# Mutating a minibinder against a P-II family nitrogen regulator

The target was a P-II family nitrogen regulator from Actinomycetota.

Target sequence: MKRIEAIIRPERLGQVAALLESAGINGFTITDVRGHGSSPQATGEYRGHQYQMLVAHKLLVSVFVEDDELDTAIAAIAGGATTGKAGDGFVAVSEVTATYRISTGAVEPTTP

Starting minibinder: DEARARQYVGDYELIYDFSRDKNFTLYLLDKDGNELRRARARSAREYIRQLAEIRRFIEEELS

Predicted structure:
């Protein structure tokens, strides 16, 4: 089993979700995050205070997939998230050695 | 059976097809429904590269 973590533009969430669902991939989670990346940063100063925007609001999409779903899930996320401009985000993949259902204690995926 | 998703960007239509042979295919159509490009890949890296090229093409056309 793999865990996918994707940093995306918040306004792209609906498209990412739609493409994941069309790919047959469900059960993803969303976290609001602030990211420092390659996106151009707006700066502003007003009335005795200012802070240059060194970070941008992004969403972290987390989803768990079987090994044979990995490339499809990445394609769905990239398709939904990309605008063609810098700052579209990135996708990271990690190995998951075990999962447990909290309600039952069942071990879901088997990995060698 | 929703193995396809459609996305509109300006006058262009993107069709994401996840249904065939664990491959994924992307179609780029113009406003008249003509296929301008097709991306078919067996790896996520190659798919993302082709997708990025298609999105840059669209962005340049809309600018």
């Amino acid at each position: 089993m793999k865990r996918i973590e994707a940093i995306i533009r918040p306004e792209r969430l609906g498209q990412v979700a739609a493409l994941l669902e069309s790919a047959g991939i469900n059960g993803f989670t969303i976290t609001d995050v602030r990211g420092h990346g390659s996106s151009p940063q707006a700066t502003g100063e007003y009335r005795g205070h200012q802070y240059q925007m060194l970070v941008a609001h992004k969403l972290l999409v987390s989803v768990f997939v079987e090994d044979d779903e990995l490339d499809t899930a990445i394609a769905a996320i990239a398709g939904g998230a990309t605008t063609g401009k810098a700052g579209d985000g990135f996708v990271a993949v990690s190995e998951v050695t075990a999962t447990y259902r909290i309600s039952t204690g069942a071990v879901e995926p088997t990995t060698p | 059976d929703e193995a396809r998703a459609r996305q509109y960007v300006g006058d262009y239509e993107l069709i994401y097809d996840f249904s065939r042979d664990k491959n994924f295919t992307l179609y780029l159509l113009d406003k008249d429904g003509n296929e301008l490009r097709r991306a078919r890949a067996r790896s996520a890296r190659e798919y993302i590269r082709q997708l990025a090229e298609i999105r840059r093409f669209i962005e340049e056309e809309l600018s």

None of these binders was made or tested, so every structure and every effect on binding is a prediction.

## Step 1: N23T

We begin with N23T, in the binder's third strand. The starting design, our first baseline, had no reliable placement on the target, so N23 had no contacts we could trust. With this mutation, recognition of the target was predicted to continue essentially unaltered. The placement stayed uncertain, and threonine was not kept.

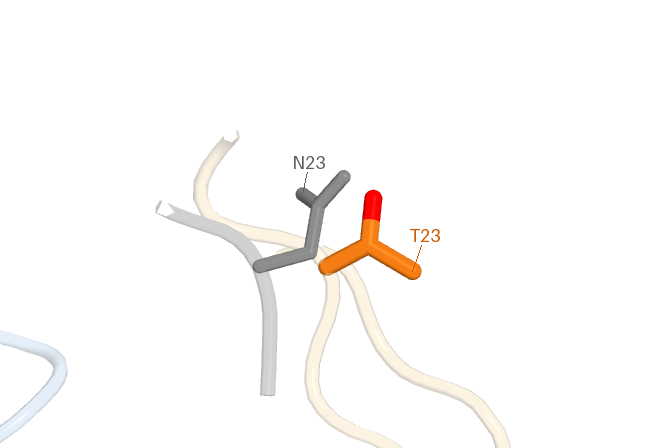
N23T, with the old side chain in gray and the new one in orange; target residues, blue in these close-ups, are too distant to appear here. Only one of the repeated predictions is pictured each time, with dashes for its possible hydrogen bonds; some don't hold up in repeat predictions, and the text doesn't count them.

## Step 2: E2R/F18L

E2R reversed a charge in one binder loop, and F18L removed an aromatic ring from another. Neither original residue had identifiable partners. For this variant, the computed strength of binding persisted at about its former level. No clear binding mode emerged, and the baseline stood.

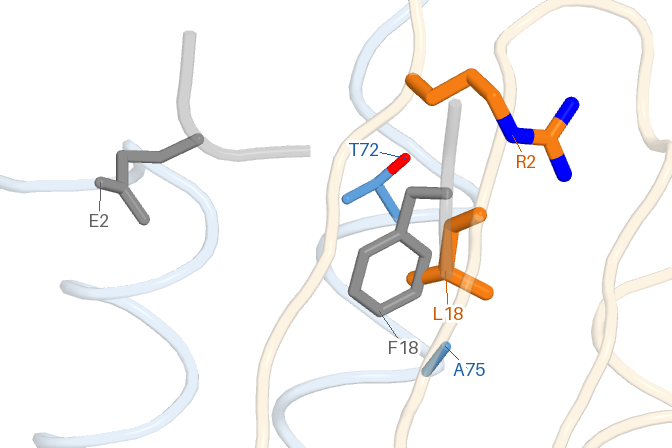
E2R/F18L, with the old binder laid onto the new pose, near target T72 and A75.

## Step 3: Q7E/F18I

Q7E put an acid on the first strand, while F18I gave the loop a branched aliphatic side chain. Again, the old contacts were unknown. The modelled interface was plausibly as stable as before. It remained poorly defined, and neither mutation was retained.

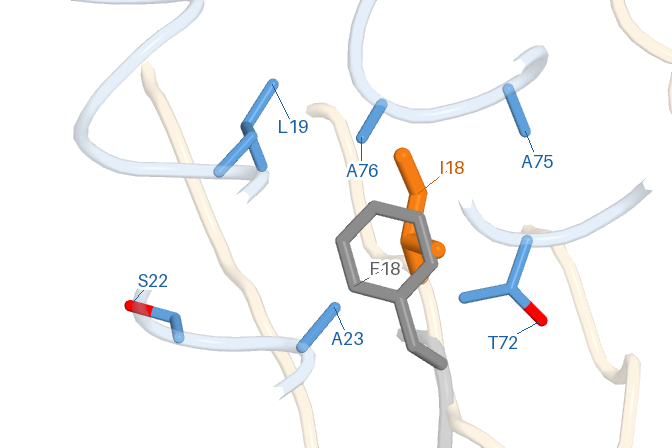
F18I with target L19, S22, A23, T72, A75 and A76.

## Step 4: L51E/R56F

In the binder's helix, whose contacts were equally uncertain, L51E/R56F made a hydrophobic position acidic and a basic one aromatic. Recognition was predicted to deteriorate, and the pair was dropped. There was no trustworthy complex to explain why, and either mutation could have been responsible.

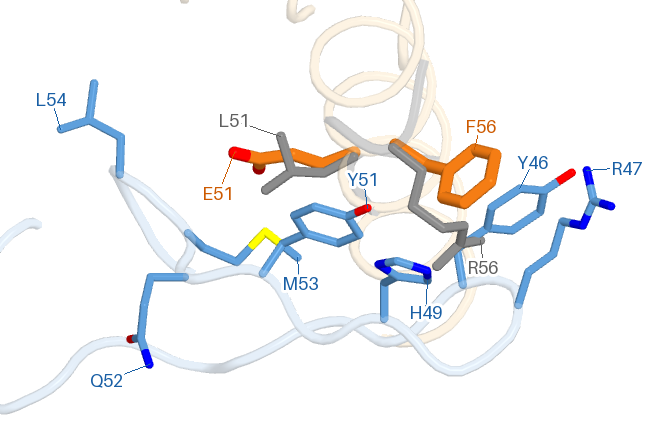
L51E/R56F, with the old binder laid onto the new pose, near target Y46, R47, H49 and Y51 to L54.

## Step 5: R4Q/Y16T

R4Q removed a charge from the first strand, and Y16T removed a ring from the second. Neither old side chain could be located against the target. Predicted binding strength held roughly steady. The variant's position was just as doubtful, and the baseline stayed.

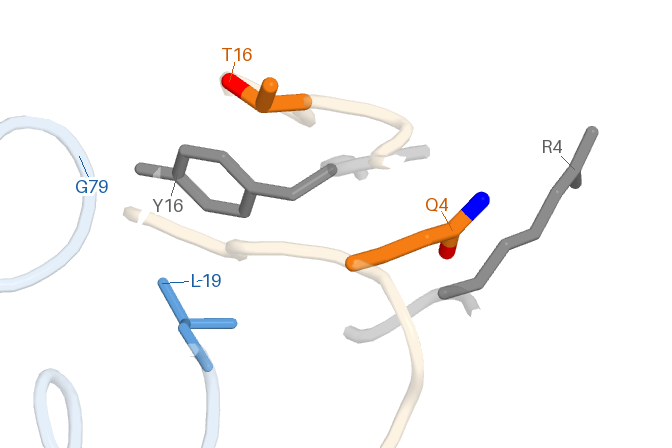
R4Q/Y16T with target L19 and G79.

## Step 6: L51Y

L51Y exchanged the helical leucine, its partners still unknown, for a bulkier aromatic residue. The modelled interface was plausibly less stable, so leucine remained. Both variants that replaced L51 had lost ground, hinting that leucine suited this position, though no dependable contacts supported that inference.

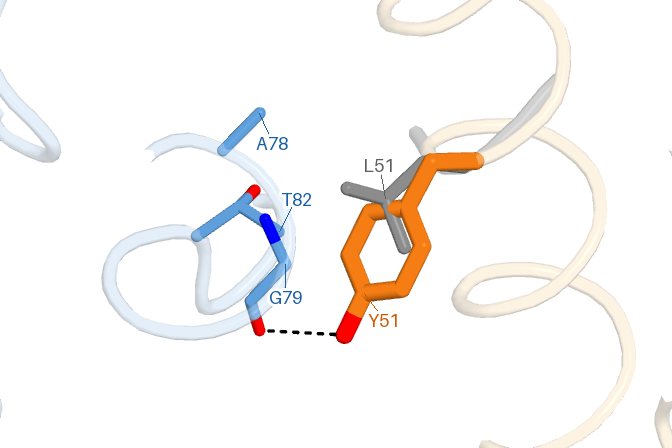
L51Y with target A78, G79 and T82.

## Step 7: I48V

One helical turn earlier, I48V trimmed a carbon from another side chain with no assignable contacts. Recognition was expected to continue much as before. This conservative exchange left the docking unresolved and was not carried forward.

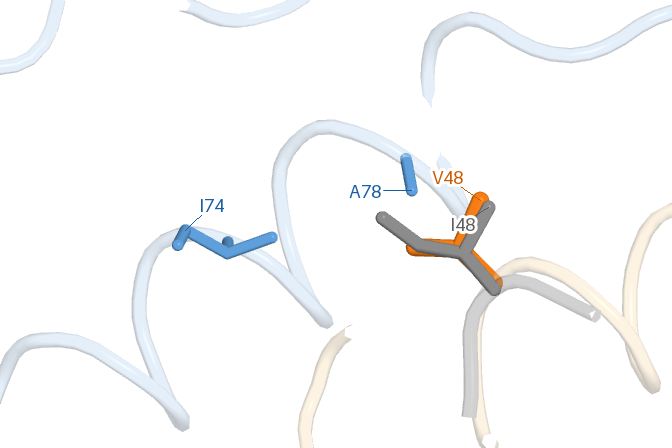
I48V with target I74 and A78.

## Step 8: F18H

F18H replaced the loop phenylalanine, still without defined partners, with a smaller, more polar ring. For this variant, the computed strength of binding shrank, and the baseline was unchanged. Perhaps the position needed hydrophobic surface, which leucine and isoleucine had preserved, but the structure was too uncertain to say.

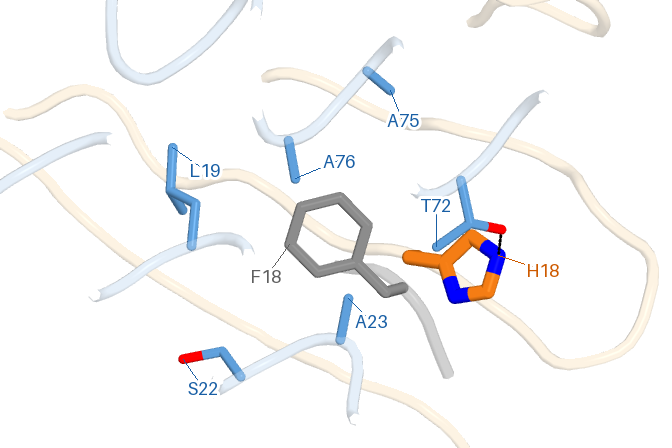
F18H with target L19, S22, A23, T72, A75 and A76.

## Step 9: F18W

F18W replaced that same phenylalanine with a larger, double ring. Recognition of the target was predicted to improve, and this became the baseline.

Now we had a credible complex to look at. W18 lay against the target's helical residues L19, S22, A23, T72, A75 and A76, and hydrogen-bonded to S22. Notice how small most of those side chains are. They probably left room for a broad indole, which could cover more surface than phenylalanine, leucine, isoleucine or histidine while also offering a hydrogen-bond donor.

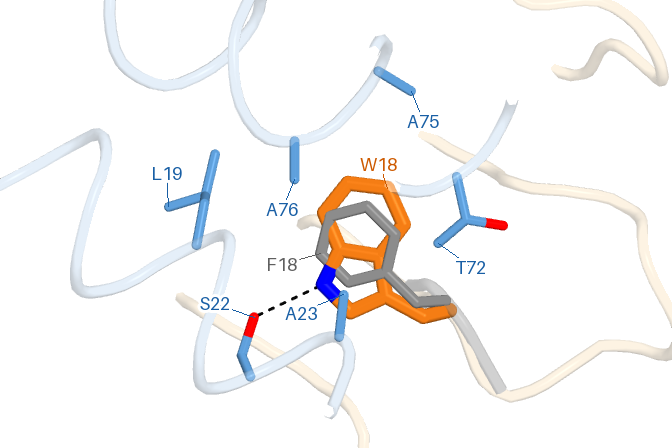
F18W with target L19, S22, A23, T72, A75 and A76.

## Step 10: R42H

R42H changed a loop arginine that only grazed the target's D71. The modelled interface was plausibly as stable as before, and the baseline kept arginine. Histidine grazed D71 too, suggesting that the opposite charges had contributed little at this edge.

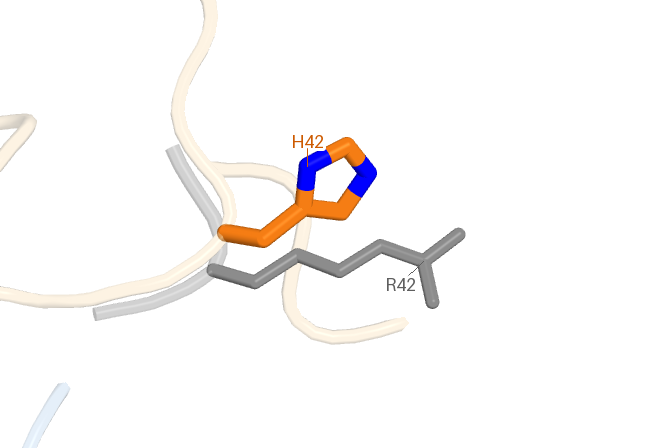
R42H, with no target residue near enough to be drawn.

## Step 11: Y16R

Y16R altered the second strand, where tyrosine rested against the target's L19 and G79 and hydrogen-bonded to the G79 backbone. Recognition was predicted to deteriorate, so tyrosine stayed. With arginine, the binder could no longer be placed reliably. A flexible, charged chain was probably a poor substitute for a flat ring over leucine and glycine.

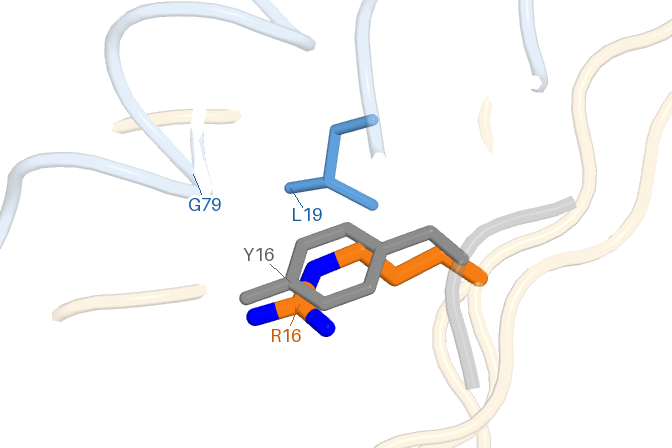
Y16R with target L19 and G79.

## Step 12: E59N

Near the end of the binder's helix, E59N replaced a glutamate that lightly brushed the target's loop residues T83 and K85. The predicted strength of binding grew, giving a new baseline.

N59 hydrogen-bonded to the backbone of target T83. An amide can donate a hydrogen bond where a carboxylate cannot, which may explain the gain. Contacts with target G79 shifted too: binder Q7 gained a hydrogen bond to its backbone, while binder L51 stopped resting against it.

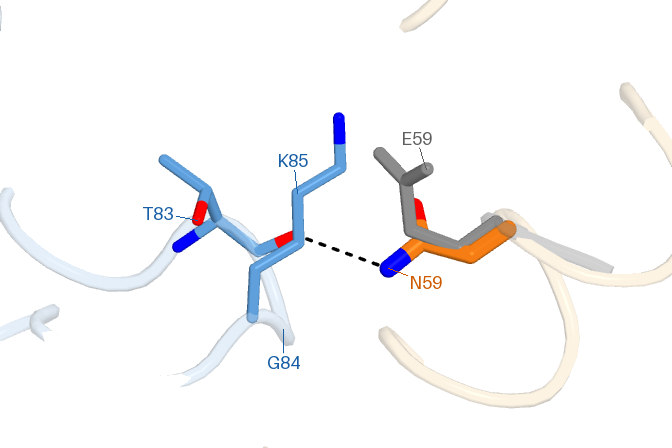
E59N with target T83, G84 and K85.

## Step 13: Q7E/Y16K

Q7E/Y16K put charges in place of two strand residues that both hydrogen-bonded to the target's G79 backbone. The tyrosine also covered target L19. The modelled interface was plausibly less stable, and the pair was discarded. The binding mode became uncertain again. Losing tyrosine may have been enough, as with Y16R, but this step did not separate the mutations.

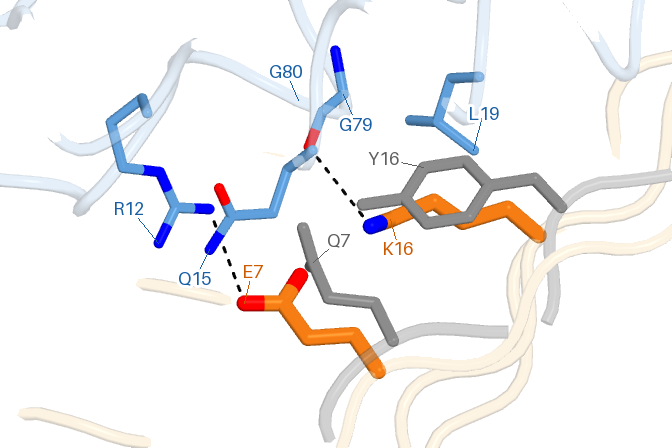
Q7E/Y16K with target R12, Q15, L19, G79 and G80.

## Step 14: Y47F

Y47F removed the hydroxyl from a helical tyrosine that leaned on the target's A75. Recognition was predicted to improve, and the mutation joined the baseline. Phenylalanine touched the same alanine, so the contacts did not explain the gain. Possibly the hydroxyl had been costly to bury beside a nonpolar surface.

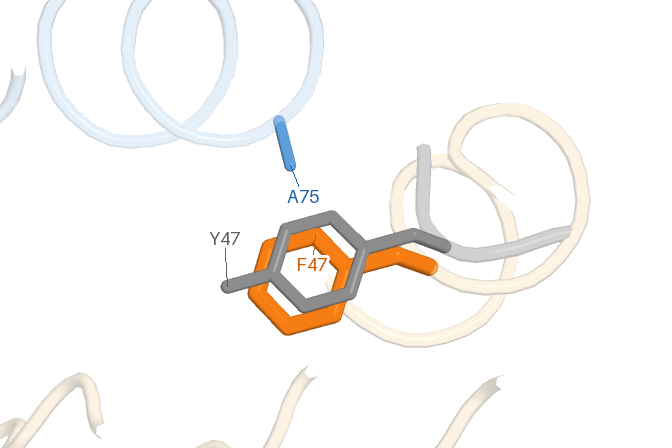
Y47F with target A75.

## Step 15: N59D

N59D turned the helical asparagine, hydrogen-bonded to the target's T83 backbone, into an acid of nearly identical shape. Computed binding strength shrank, and asparagine was retained. D59 made no lasting contact with the target. Since both glutamate and aspartate fared worse than asparagine, the neutral amide probably mattered more than a shorter side chain.

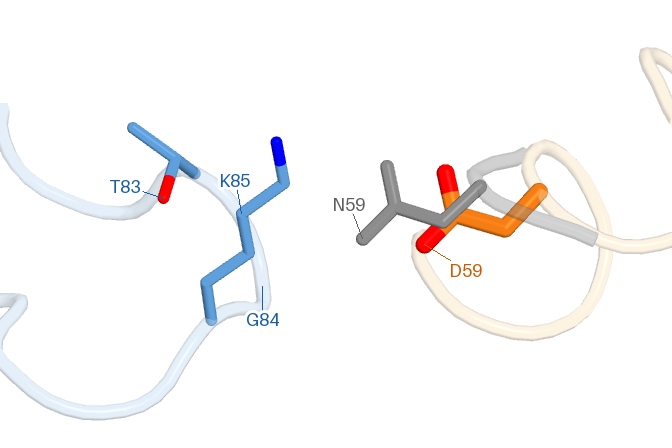
N59D with target T83, G84 and K85.

## Step 16: R4A/Y16N

R4A/Y16N shortened two strand residues. R4 just reached the target's S22, whereas Y16 covered target L19 and G79 and bonded to the latter's backbone. The modelled interface was plausibly far less stable, and the baseline stood.

A4 still skimmed S22, but N16 lost G79 and scarcely reached L19. Binder Q7 also switched a hydrogen bond from target Q15 to R12. The missing ring was the likelier cause, although R4A was never tried alone. Why had Y16T been tolerated earlier? Presumably that baseline had no settled interface to lose.

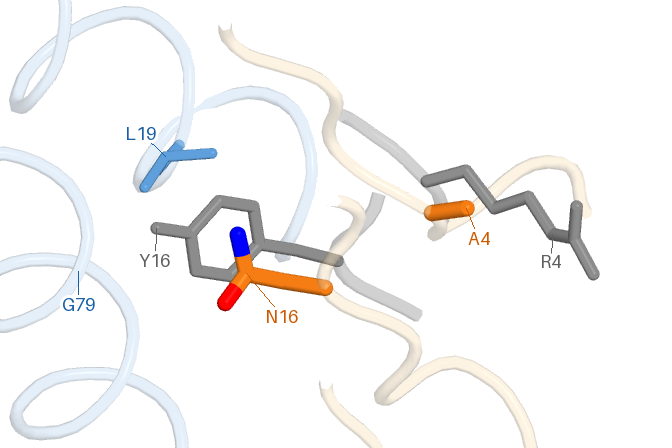
R4A/Y16N with target L19 and G79.

## Step 17: F24M/S43R

F24M changed a third-strand phenylalanine lying against the target's D71 and T72, and S43R changed a loop serine in marginal contact with D71. Recognition was predicted to improve greatly, and both mutations entered the baseline.

M24 kept the old partners and added target A75. R43 still only brushed D71, but the backbone of neighboring binder A44 gained a hydrogen bond to that aspartate. Flexible methionine may have allowed a closer fit, and arginine may have added attraction to the acid. We cannot credit either alone.

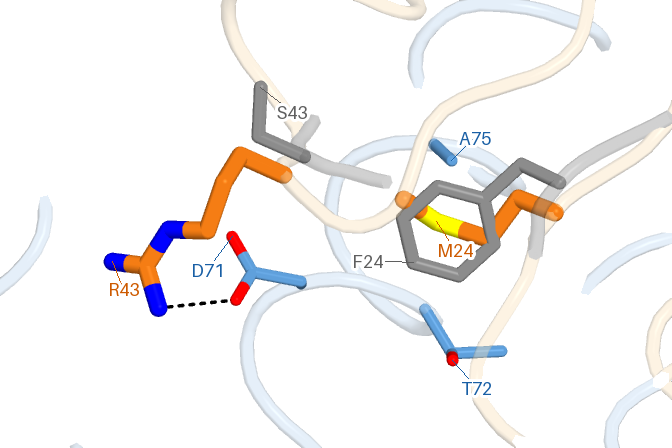
F24M/S43R with target D71, T72 and A75.

## Step 18: R55M

R55M replaced a helical arginine that lay along the target's T82 and T83 and hydrogen-bonded to both backbones, but also sat near the positive charge of target R12. Predicted binding strength persisted about unchanged, and arginine stayed.

M55 touched target T82, T83 and G84 without those hydrogen bonds. Meanwhile, binder Q7 lost its bond to target Q15 and settled against L19. Relief from repulsion and added packing may have offset the lost bonds.

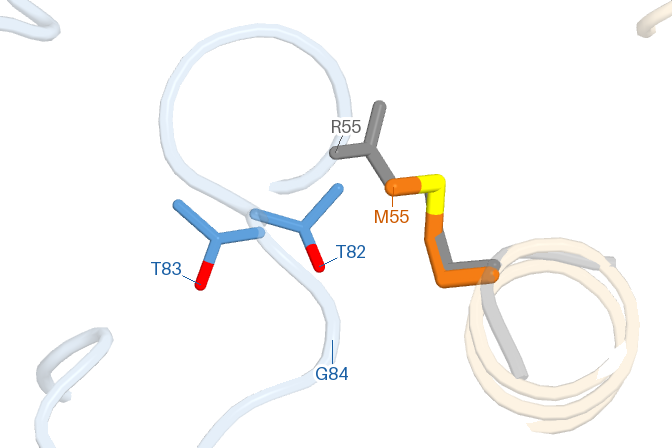
R55M with target T82, T83 and G84.

## The resulting design

The best design carried F18W/F24M/S43R/Y47F/E59N. It was predicted to bind far better than the start, through a confidently modelled interface.

Final minibinder: DEARARQYVGDYELIYDWSRDKNMTLYLLDKDGNELRRARARRAREFIRQLAEIRRFINEELS

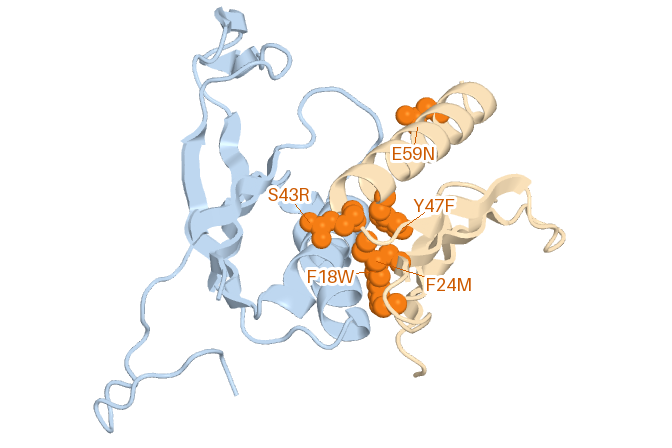
The whole final complex, with the target pale blue, the binder pale orange and side chains that differ from the start as orange spheres.

So what did this target want from a binder? The predictions favored tryptophan at binder position 18, spanning target S22, A23, T72, A75 and A76 and bonding to S22. They also favored tyrosine at 16, covering target L19 and G79 and bonding to the G79 backbone. Alongside it, binder A5 touched L19, and binder Q7 bonded to target Q15 and the G79 backbone.

Along the target helix from D71 to A78, the preferred design presented nonpolar side chains: M24, which arrived together with R43, then A44, F47, I48 and L51. At the target's T82 and T83 loop, the predictions favored a neutral amide at binder position 59, while position 55 accepted arginine or methionine.

The choices to avoid in the binder, by these predictions, were histidine at 18, tyrosine at 47 or 51, an acid at 59, and a basic or small polar residue in place of Y16.